Student: The target is a STAS domain-containing protein from Micromonosporaceae. What is its site like?

Tutor: Mostly helical, with a patch of small and nonpolar residues bordered by arginines and histidines.

Student: Here is the target: MTEATVGVETGPDGSLIIQPHGILGADDAVELRRALVDAVRHVRPLRLILDLHDVQGLDPINVGTLAAACHLGDDHKVAVFLDNSSAAVAGQLTAAGVPHHRLRGVSSPHPASSGLSHPAASASASGASPSAGAAAGVVARPCDEPGF

And the starting minibinder, 93 residues long: SKERRERLKTLARNFAMMLRRLFGFDIEEYEDLEEEEEDLSDDERQSKMRKLMAKIMEAADENPEEPAKKNPKIRRLVRKLFRVIKKVLRRAN

Predicted complex (target, then binder):
């Protein structure tokens, strides 16, 4: 019995959404692989979306599995995207060679000193800007930070 | 670039770990296997490794009851992948 669960649902545009939950350890790797292969080989949606918003950690085996799944999708004309990962998880995936354009909506822990601040009305305020989430619609790009 | 080479090595290590822990193939048992001889760019090697691993994953699901080590198709793909991994993890790649 694993602590992680994997949800599956169909989006309104015919996308297939796989939603892993929790920390995906080595014990979860076979289930993840089978879900990905089944989605690509049998369901064959136009888009397969891995919604990682509730994934707190990935064992390196699962990082490798996800990296390989992107190419598996290409072989079967299924566009694979990895959505809503944390910055830490996105870093693991990028370090394993997942192209930035496949990493969408990456959560970024923006420090209070991130770029554009809300200026005080009298411009006399100093200090941090409480800017959460830099850009709406963050999209993974090969030449940018993942998911920004 | 140096960053691209590090990503390539990370992928190779992750794939070697997958082959060992998920499929039972230990790269140390392939010491006599020759490294890949093709002159490929880092991007081409990355793509080749991902393609080979994807094919291994797909082949394993075709016969989930069969141990991967007994499947000739998987064995052949694993040898090809190990040749690339050995090339990537050599110090002067």
């Amino acid at each position: 019995m694993t602590e992680a669960t994997v949800g599956v649902e169909t989006g309104p545009d015919g996308s297939l959404i796989i939603q892993p939950h929790g920390i995906l350890g080595a014990d979860d790797a076979v289930e993840l692989r089978r879900a990905l292969v089944d989605a690509v080989r049998h369901v064959r949606p136009l888009r397969l979306i891995l919604d990682l918003h509730d994934v707190q950690g990935l064992d390196p085996i699962n990082v490798g599995t996800l990296a390989a799944a992107c190419h598996l999708g290409d072989d079967h004309k299924v566009a694979v995207f990895l959505d809503n990962s944390s910055a830490a998880v996105a870093g693991q995936l990028t370090a394993a060679g997942v192209p930035h354009h496949r990493l969408r909506g990456v959560s970024s822990p923006h420090p209070a000193s991130s770029g554009l601040s809300h200026p005080a009305a009298s411009a006399s305020a100093s200090g941090a800007s409480p800017s959460a989430g830099a850009a709406a619609g963050v999209v993974a790009r090969p030449c940018d930070e993942p998911g920004f | 670039s140096k960053e691209r080479r590090e990503r390539l090595k990370t992928l190779a290590r992750n794939f070697a770990m997958m082959l060992r822990r998920l499929f039972g193939f230990d790269i140390e048992e392939y010491e006599d296997l020759e490294e890949e001889e093709e002159d490929l760019s880092d991007d081409e090697r990355q793509s080749k490794m991902r393609k080979l691993m994807a094919k291994i994953m797909e082949a394993a699901d075709e016969n989930p009851e069969e141990p991967a080590k007994k499947n000739p198709k998987i064995r052949r793909l694993v040898r090809k992948l190990f040749r690339v991994i050995k090339k990537v993890l050599r110090r002067a790649n």

Tutor: It meets the target through helices 1 and 2. Every structure and effect on binding here is a model's judgement, computed rather than measured.

Student: Round 1 is L11I/E62K. Binder L11, in helix 1, rests on target A96, while E62, in helix 2, grazes target R41. What happens?

Tutor: The pair is predicted to diminish binding greatly, so the start remains the working design. The model cannot place this variant reliably. Lysine may repel R41, but neither replacement is tested alone.

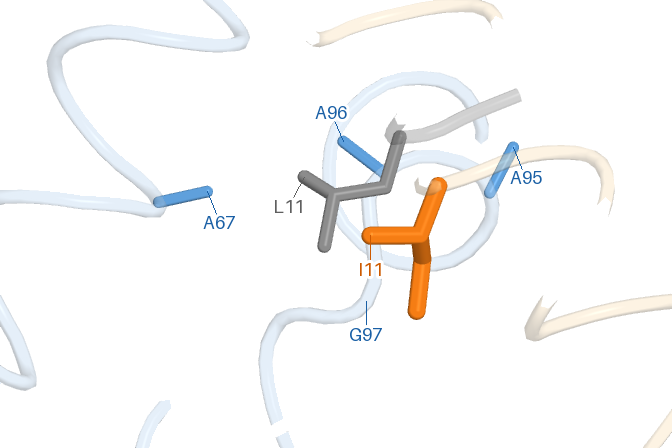
L11I near target A95 and A96, with the old side chain gray, the new one orange and target residues blue. Only one of the repeated predictions is pictured each time, with dashes for its possible hydrogen bonds; a bond that most other predictions lack is treated as absent in the text.

Student: Round 2 is D61N. Binder D61, in helix 2, forms a salt bridge with target R33 and touches V37.

Tutor: It is a far poorer predicted binder, with no dependable placement. Asparagine is similar in size but neutral, suggesting that the negative charge matters.

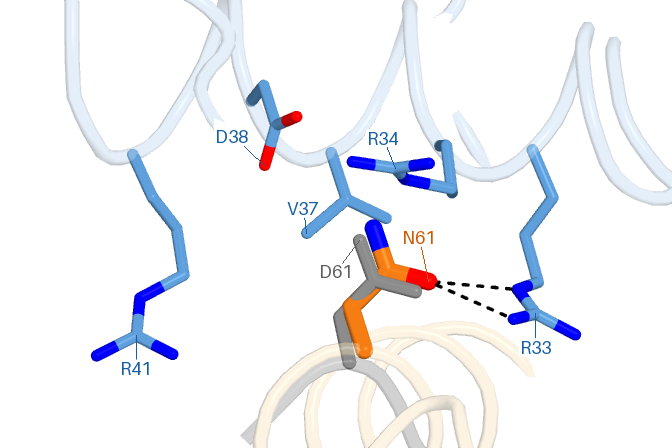
D61N beside target R33, V37 and R41.

Student: What about L22Q in round 3? That helix 1 leucine lies against target A29 and I61.

Tutor: It is predicted to boost binding and joins the working design. Q22 keeps I61 and hydrogen-bonds to target R33, so a polar tip may suit this edge. Elsewhere, binder N14 gains target P60, while binder R21 loses its bridge to target D59.

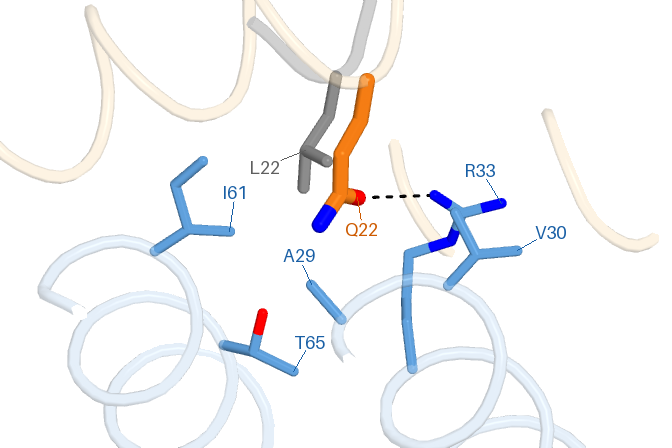
L22Q among target A29, R33 and I61.

Student: Round 4 is L11Q/F15Y, both in helix 1. L11 now brushes target A67 and A96, and F15 covers target G64 and A68.

Tutor: The model finds it less likely to bind, so it is dropped. Q11 hydrogen-bonds to the A96 backbone, but Y15 loses A68 and binder T10 loses A96. Polar groups may fit this nonpolar patch badly.

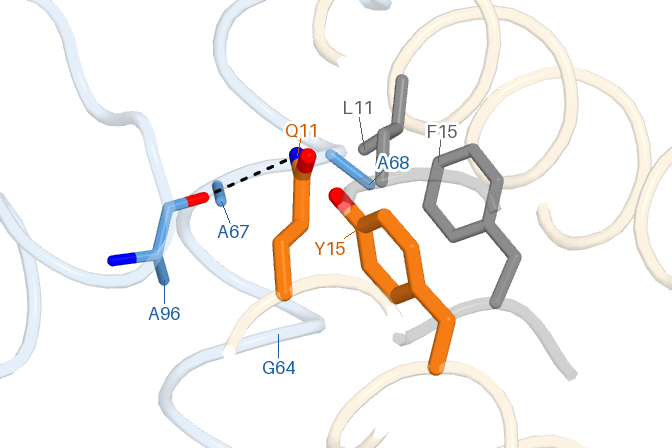
L11Q/F15Y facing target G64, A68 and A96.

Student: Round 5 is M53Y, replacing a helix 2 methionine that sits on target A68.

Tutor: Predicted binding falls steeply, and M53 stays. Y53 only skims target T65 and A68, while binder T10 and N14 lose contacts. The rigid ring probably fits poorly and disturbs helix 1.

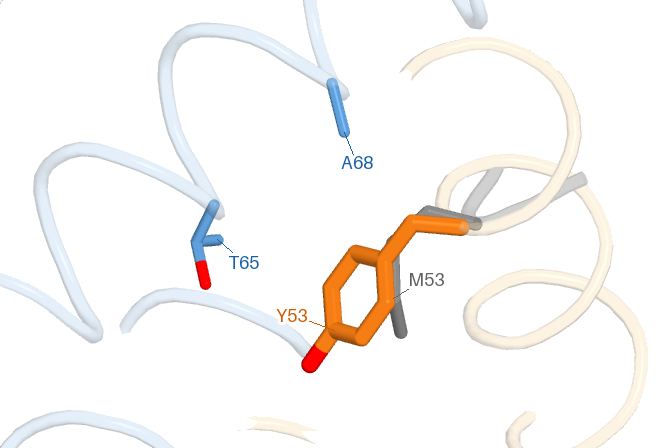
M53Y next to target T65 and A68.

Student: Round 6 is Q46I/E58L, in helix 2. Q46 lightly touches target A96 and G97. E58 salt-bridges target R41, hydrogen-bonds to H76 and contacts L72.

Tutor: This is a poorer predicted binder and is set aside. I46 has no lasting contact. L58 touches the same partners without the polar bonds, a plausible cost, and binder D61 loses a bridge to R41.

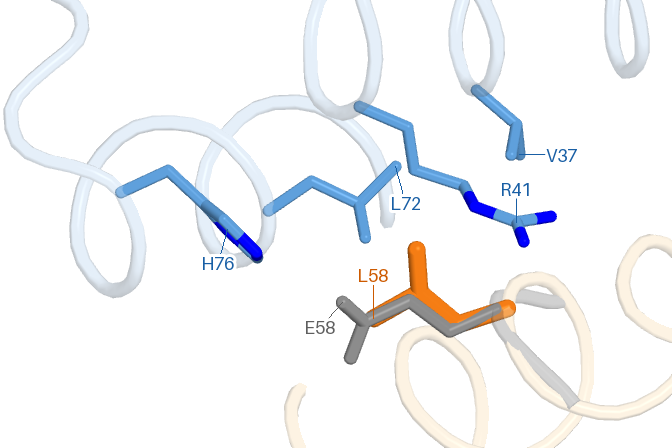
E58L with target R41, L72 and H76.

Student: And R7Q, in round 7? This helix 1 arginine leans on target A95.

Tutor: By the model it is more likely to bind, so it is carried forward. Q7 keeps A95, adds target G97 and hydrogen-bonds to the backbone of target T94. The shorter amide seems well matched to this helix end.

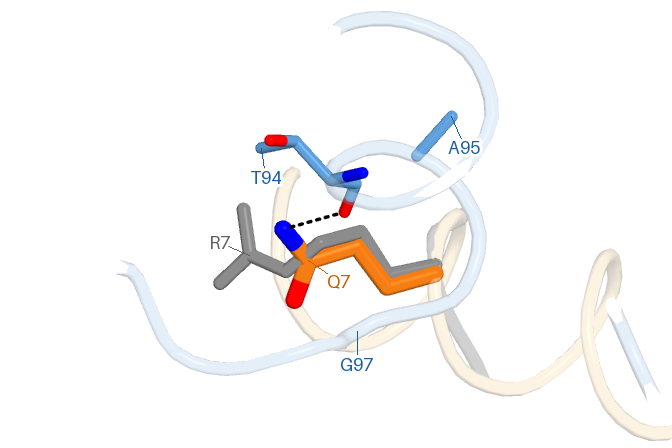
R7Q by target T94, A95 and G97.

Student: Round 8 is F15D/E58M. F15 still covers target G64 and A68, and E58 engages target R41, L72 and H76.

Tutor: It is predicted to diminish binding sharply and is discarded. The binder shifts, D15 makes no stable contact, and M58 trades the salt bridge for a backbone hydrogen bond to R41. Losing either the ring or the bridge could be responsible.

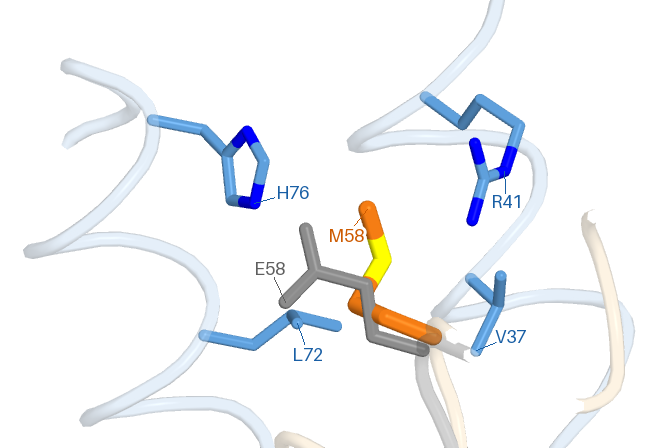
E58M near target R41, L72 and H76, with the old binder overlaid on the new pose.

Student: Round 9 is R50S/D61E. In helix 2, R50 touches target A67 and H71 and hydrogen-bonds to the G97 backbone. D61 currently contacts target V37 and bridges to R41.

Tutor: This better predicted binder becomes the working design. S50 keeps only H71, while E61 touches V37 and salt-bridges target R33 and R34. Glutamate's longer reach may help, though the serine could also contribute.

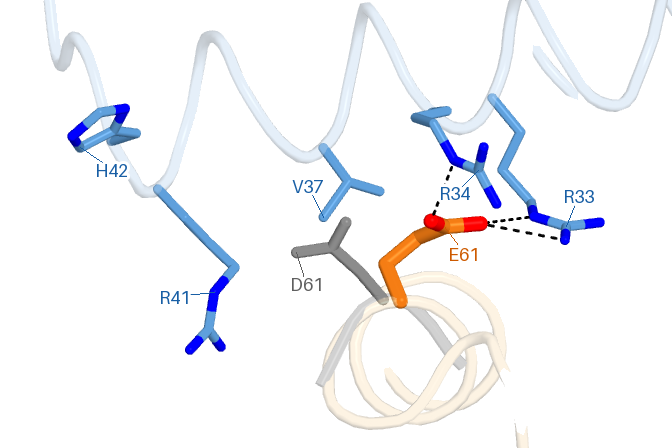
D61E amid target R33, R34, V37 and R41.

Student: Round 10 is S50H. The serine touches just target H71.

Tutor: The variant is much less likely to bind, by the model, so S50 stays. H50 adds target A67 and a hydrogen bond to H71. Those contacts don't explain the drop, nor does size alone, since arginine was tolerated.

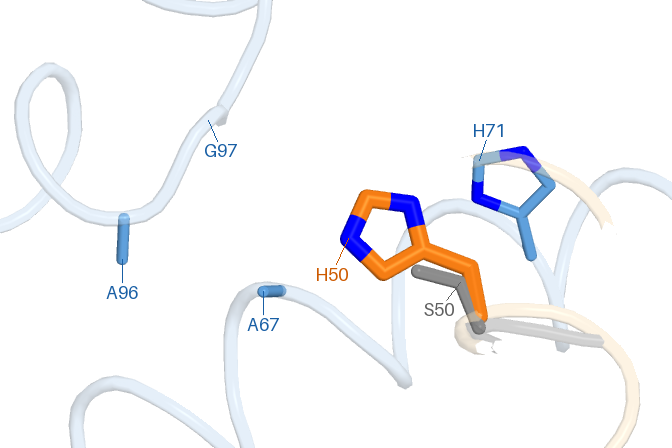
S50H beside target A67 and H71, with the old binder overlaid on the new pose.

Student: Round 11 is K51I. This neighbouring lysine also rests on target H71.

Tutor: Predicted binding is about the same, and K51 is retained. I51 touches H71 too, so that contact apparently needs no charge.

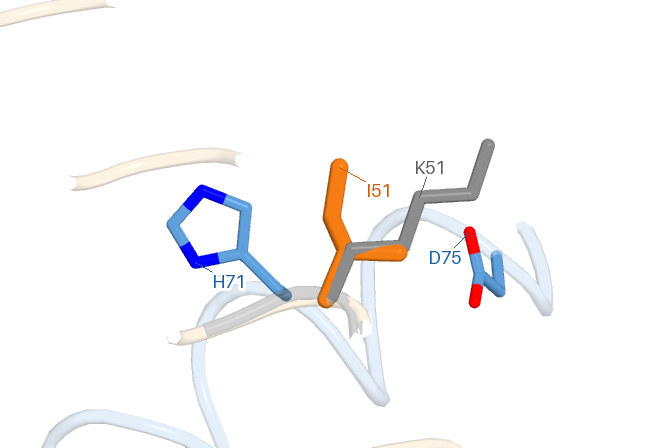
K51I near target H71 and D75.

Student: Round 12 is F15L/E61K, replacing the ring over target G64 and A68 and the acid bridging target R33 and R34.

Tutor: A far poorer predicted binder results, without a trustworthy pose, and it is dropped. Repulsion between lysine and the arginines would agree with D61N, but F15L may share the blame.

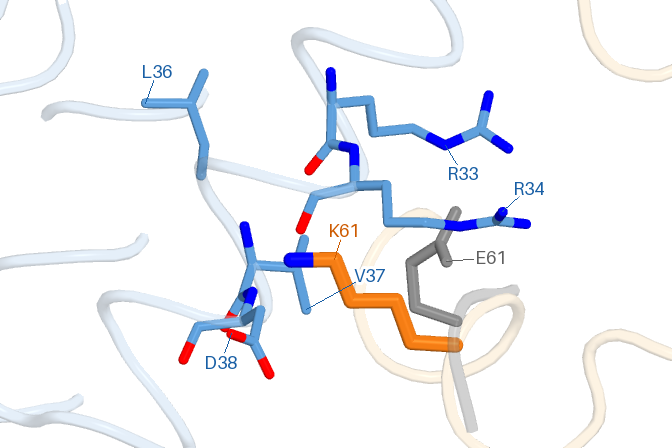
E61K by target R33 and R34, with the variant overlaid on the earlier design's pose.

Student: Round 13 is N14D/K51R. N14, in helix 1, contacts target P60, and K51 contacts target H71.

Tutor: The prediction hardly moves, so the working design stands. Both contacts persist. Gains elsewhere, including a bridge from binder R21 to target D27, may offset losses at binder Q7 and T10.

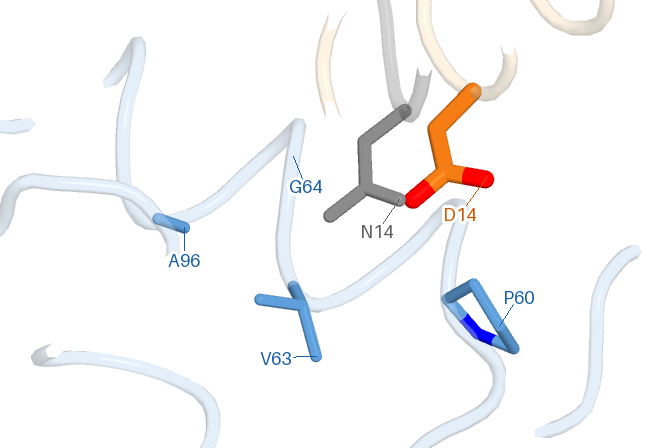
N14D alongside target P60 and V63.

Student: Round 14 is F15S alone, again over target G64 and A68.

Tutor: It is predicted to diminish binding greatly, so F15 stays. Serine holds no steady contact, and binder Q7, T10 and N14 each lose some packing. Such small target residues probably leave a space the ring fills.

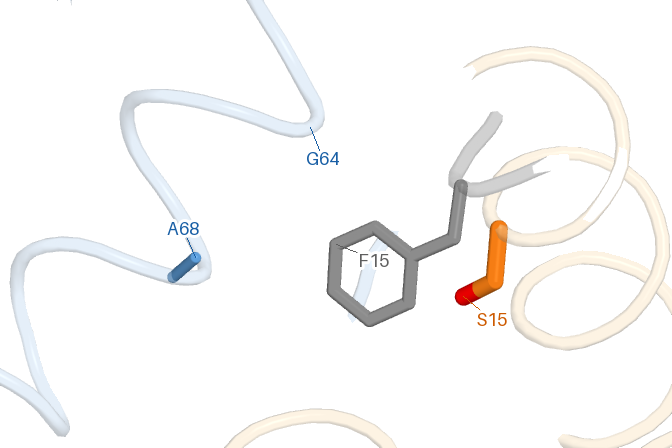
F15S opposite target G64 and A68.

Student: Round 15 is F15W/Q46H. F15 has those same partners, and Q46 now hydrogen-bonds to the backbone of target G97.

Tutor: The model rates it far less likely to bind, and neither is kept. W15 retains G64 and A68, and H46 bonds to the backbone of target A96, but binder Q7, T10 and M18 lose contacts. Tryptophan may crowd helix 1, though its effect isn't isolated.

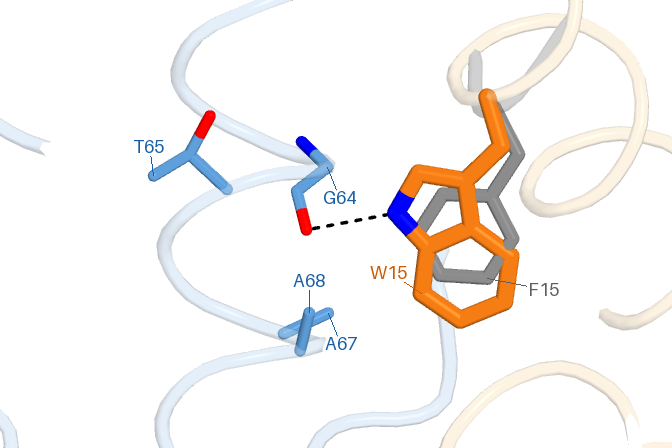
F15W over target G64, T65, A67 and A68.

Student: Round 16 is L11F, at the leucine resting on target A96.

Tutor: That gives a much poorer predicted binder, so L11 remains. F11 adds target A67, yet binder Q7 loses target T94 and G97, and binder T10 loses target A95. The extra bulk may pry these neighbours away.

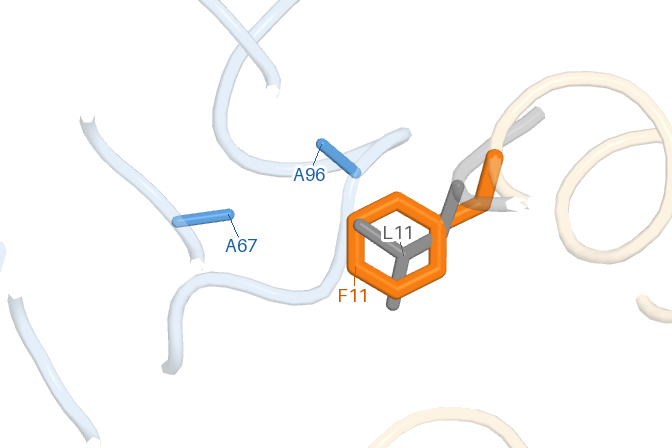
L11F next to target A67 and A96.

Student: Round 17 is N14I/K55R. N14 touches target P60, while K55, in helix 2, scarcely reaches target D75.

Tutor: Together they are predicted to boost binding, and both are kept. I14 spans target P60 and V63, and R55 salt-bridges D75. Binder A54 and M57 gain packing, while M18 and E58 lose some. Broader nonpolar contact, the new bridge or both could account for it.

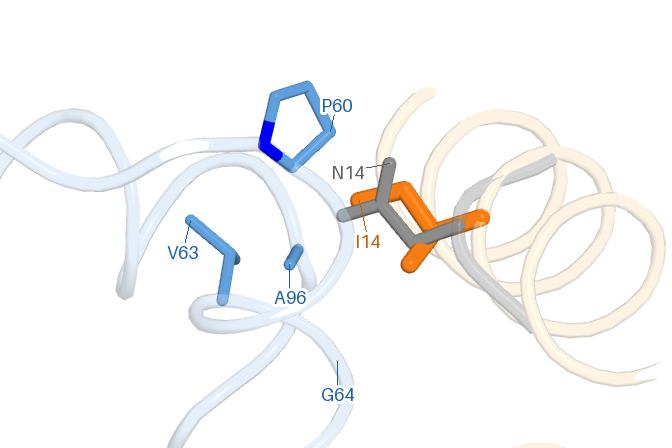
N14I beside target P60 and V63.

Student: Which design is best overall?

Tutor: The one carrying R7Q/N14I/L22Q/R50S/K55R/D61E, a far better predicted binder than the start, with a confidently modelled interface: SKERREQLKTLARIFAMMLRRQFGFDIEEYEDLEEEEEDLSDDERQSKMSKLMARIMEAAEENPEEPAKKNPKIRRLVRKLFRVIKKVLRRAN

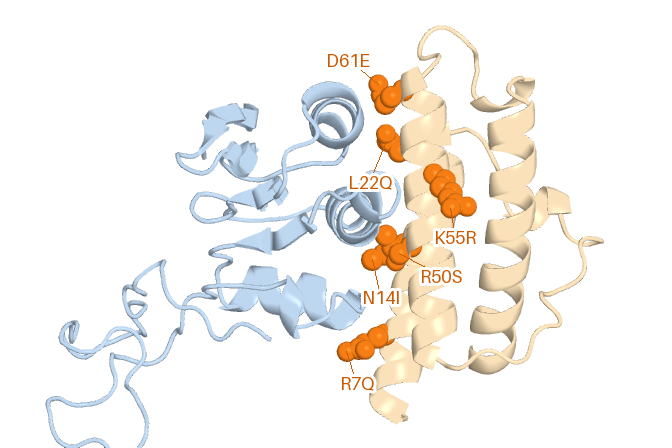
The final complex, with the target pale blue, the binder pale orange and side chains differing from the start as orange spheres.

Student: So what does this target want from a binder?

Tutor: The predictions favor a closely fitted nonpolar centre: binder F15 over target G64 and A68, flexible M53 on target A68, and L11 on target A96. Binder I14, M17 and M18 cover the stretch around target P60 and I61.

Around that centre they favor complementary charges, with binder E61 facing target R33 and R34, binder E58 and E62 facing target R41, and perhaps binder R55 facing target D75. Glutamine suits binder positions 7 and 22, although the Q22 hydrogen bond is absent from the final model. Position 51 is permissive.

They argue against removing the acid at binder position 61, shrinking F15, or introducing F11, H50 or Y53. An added contact is no guarantee of better predicted binding, especially when neighbours lose theirs.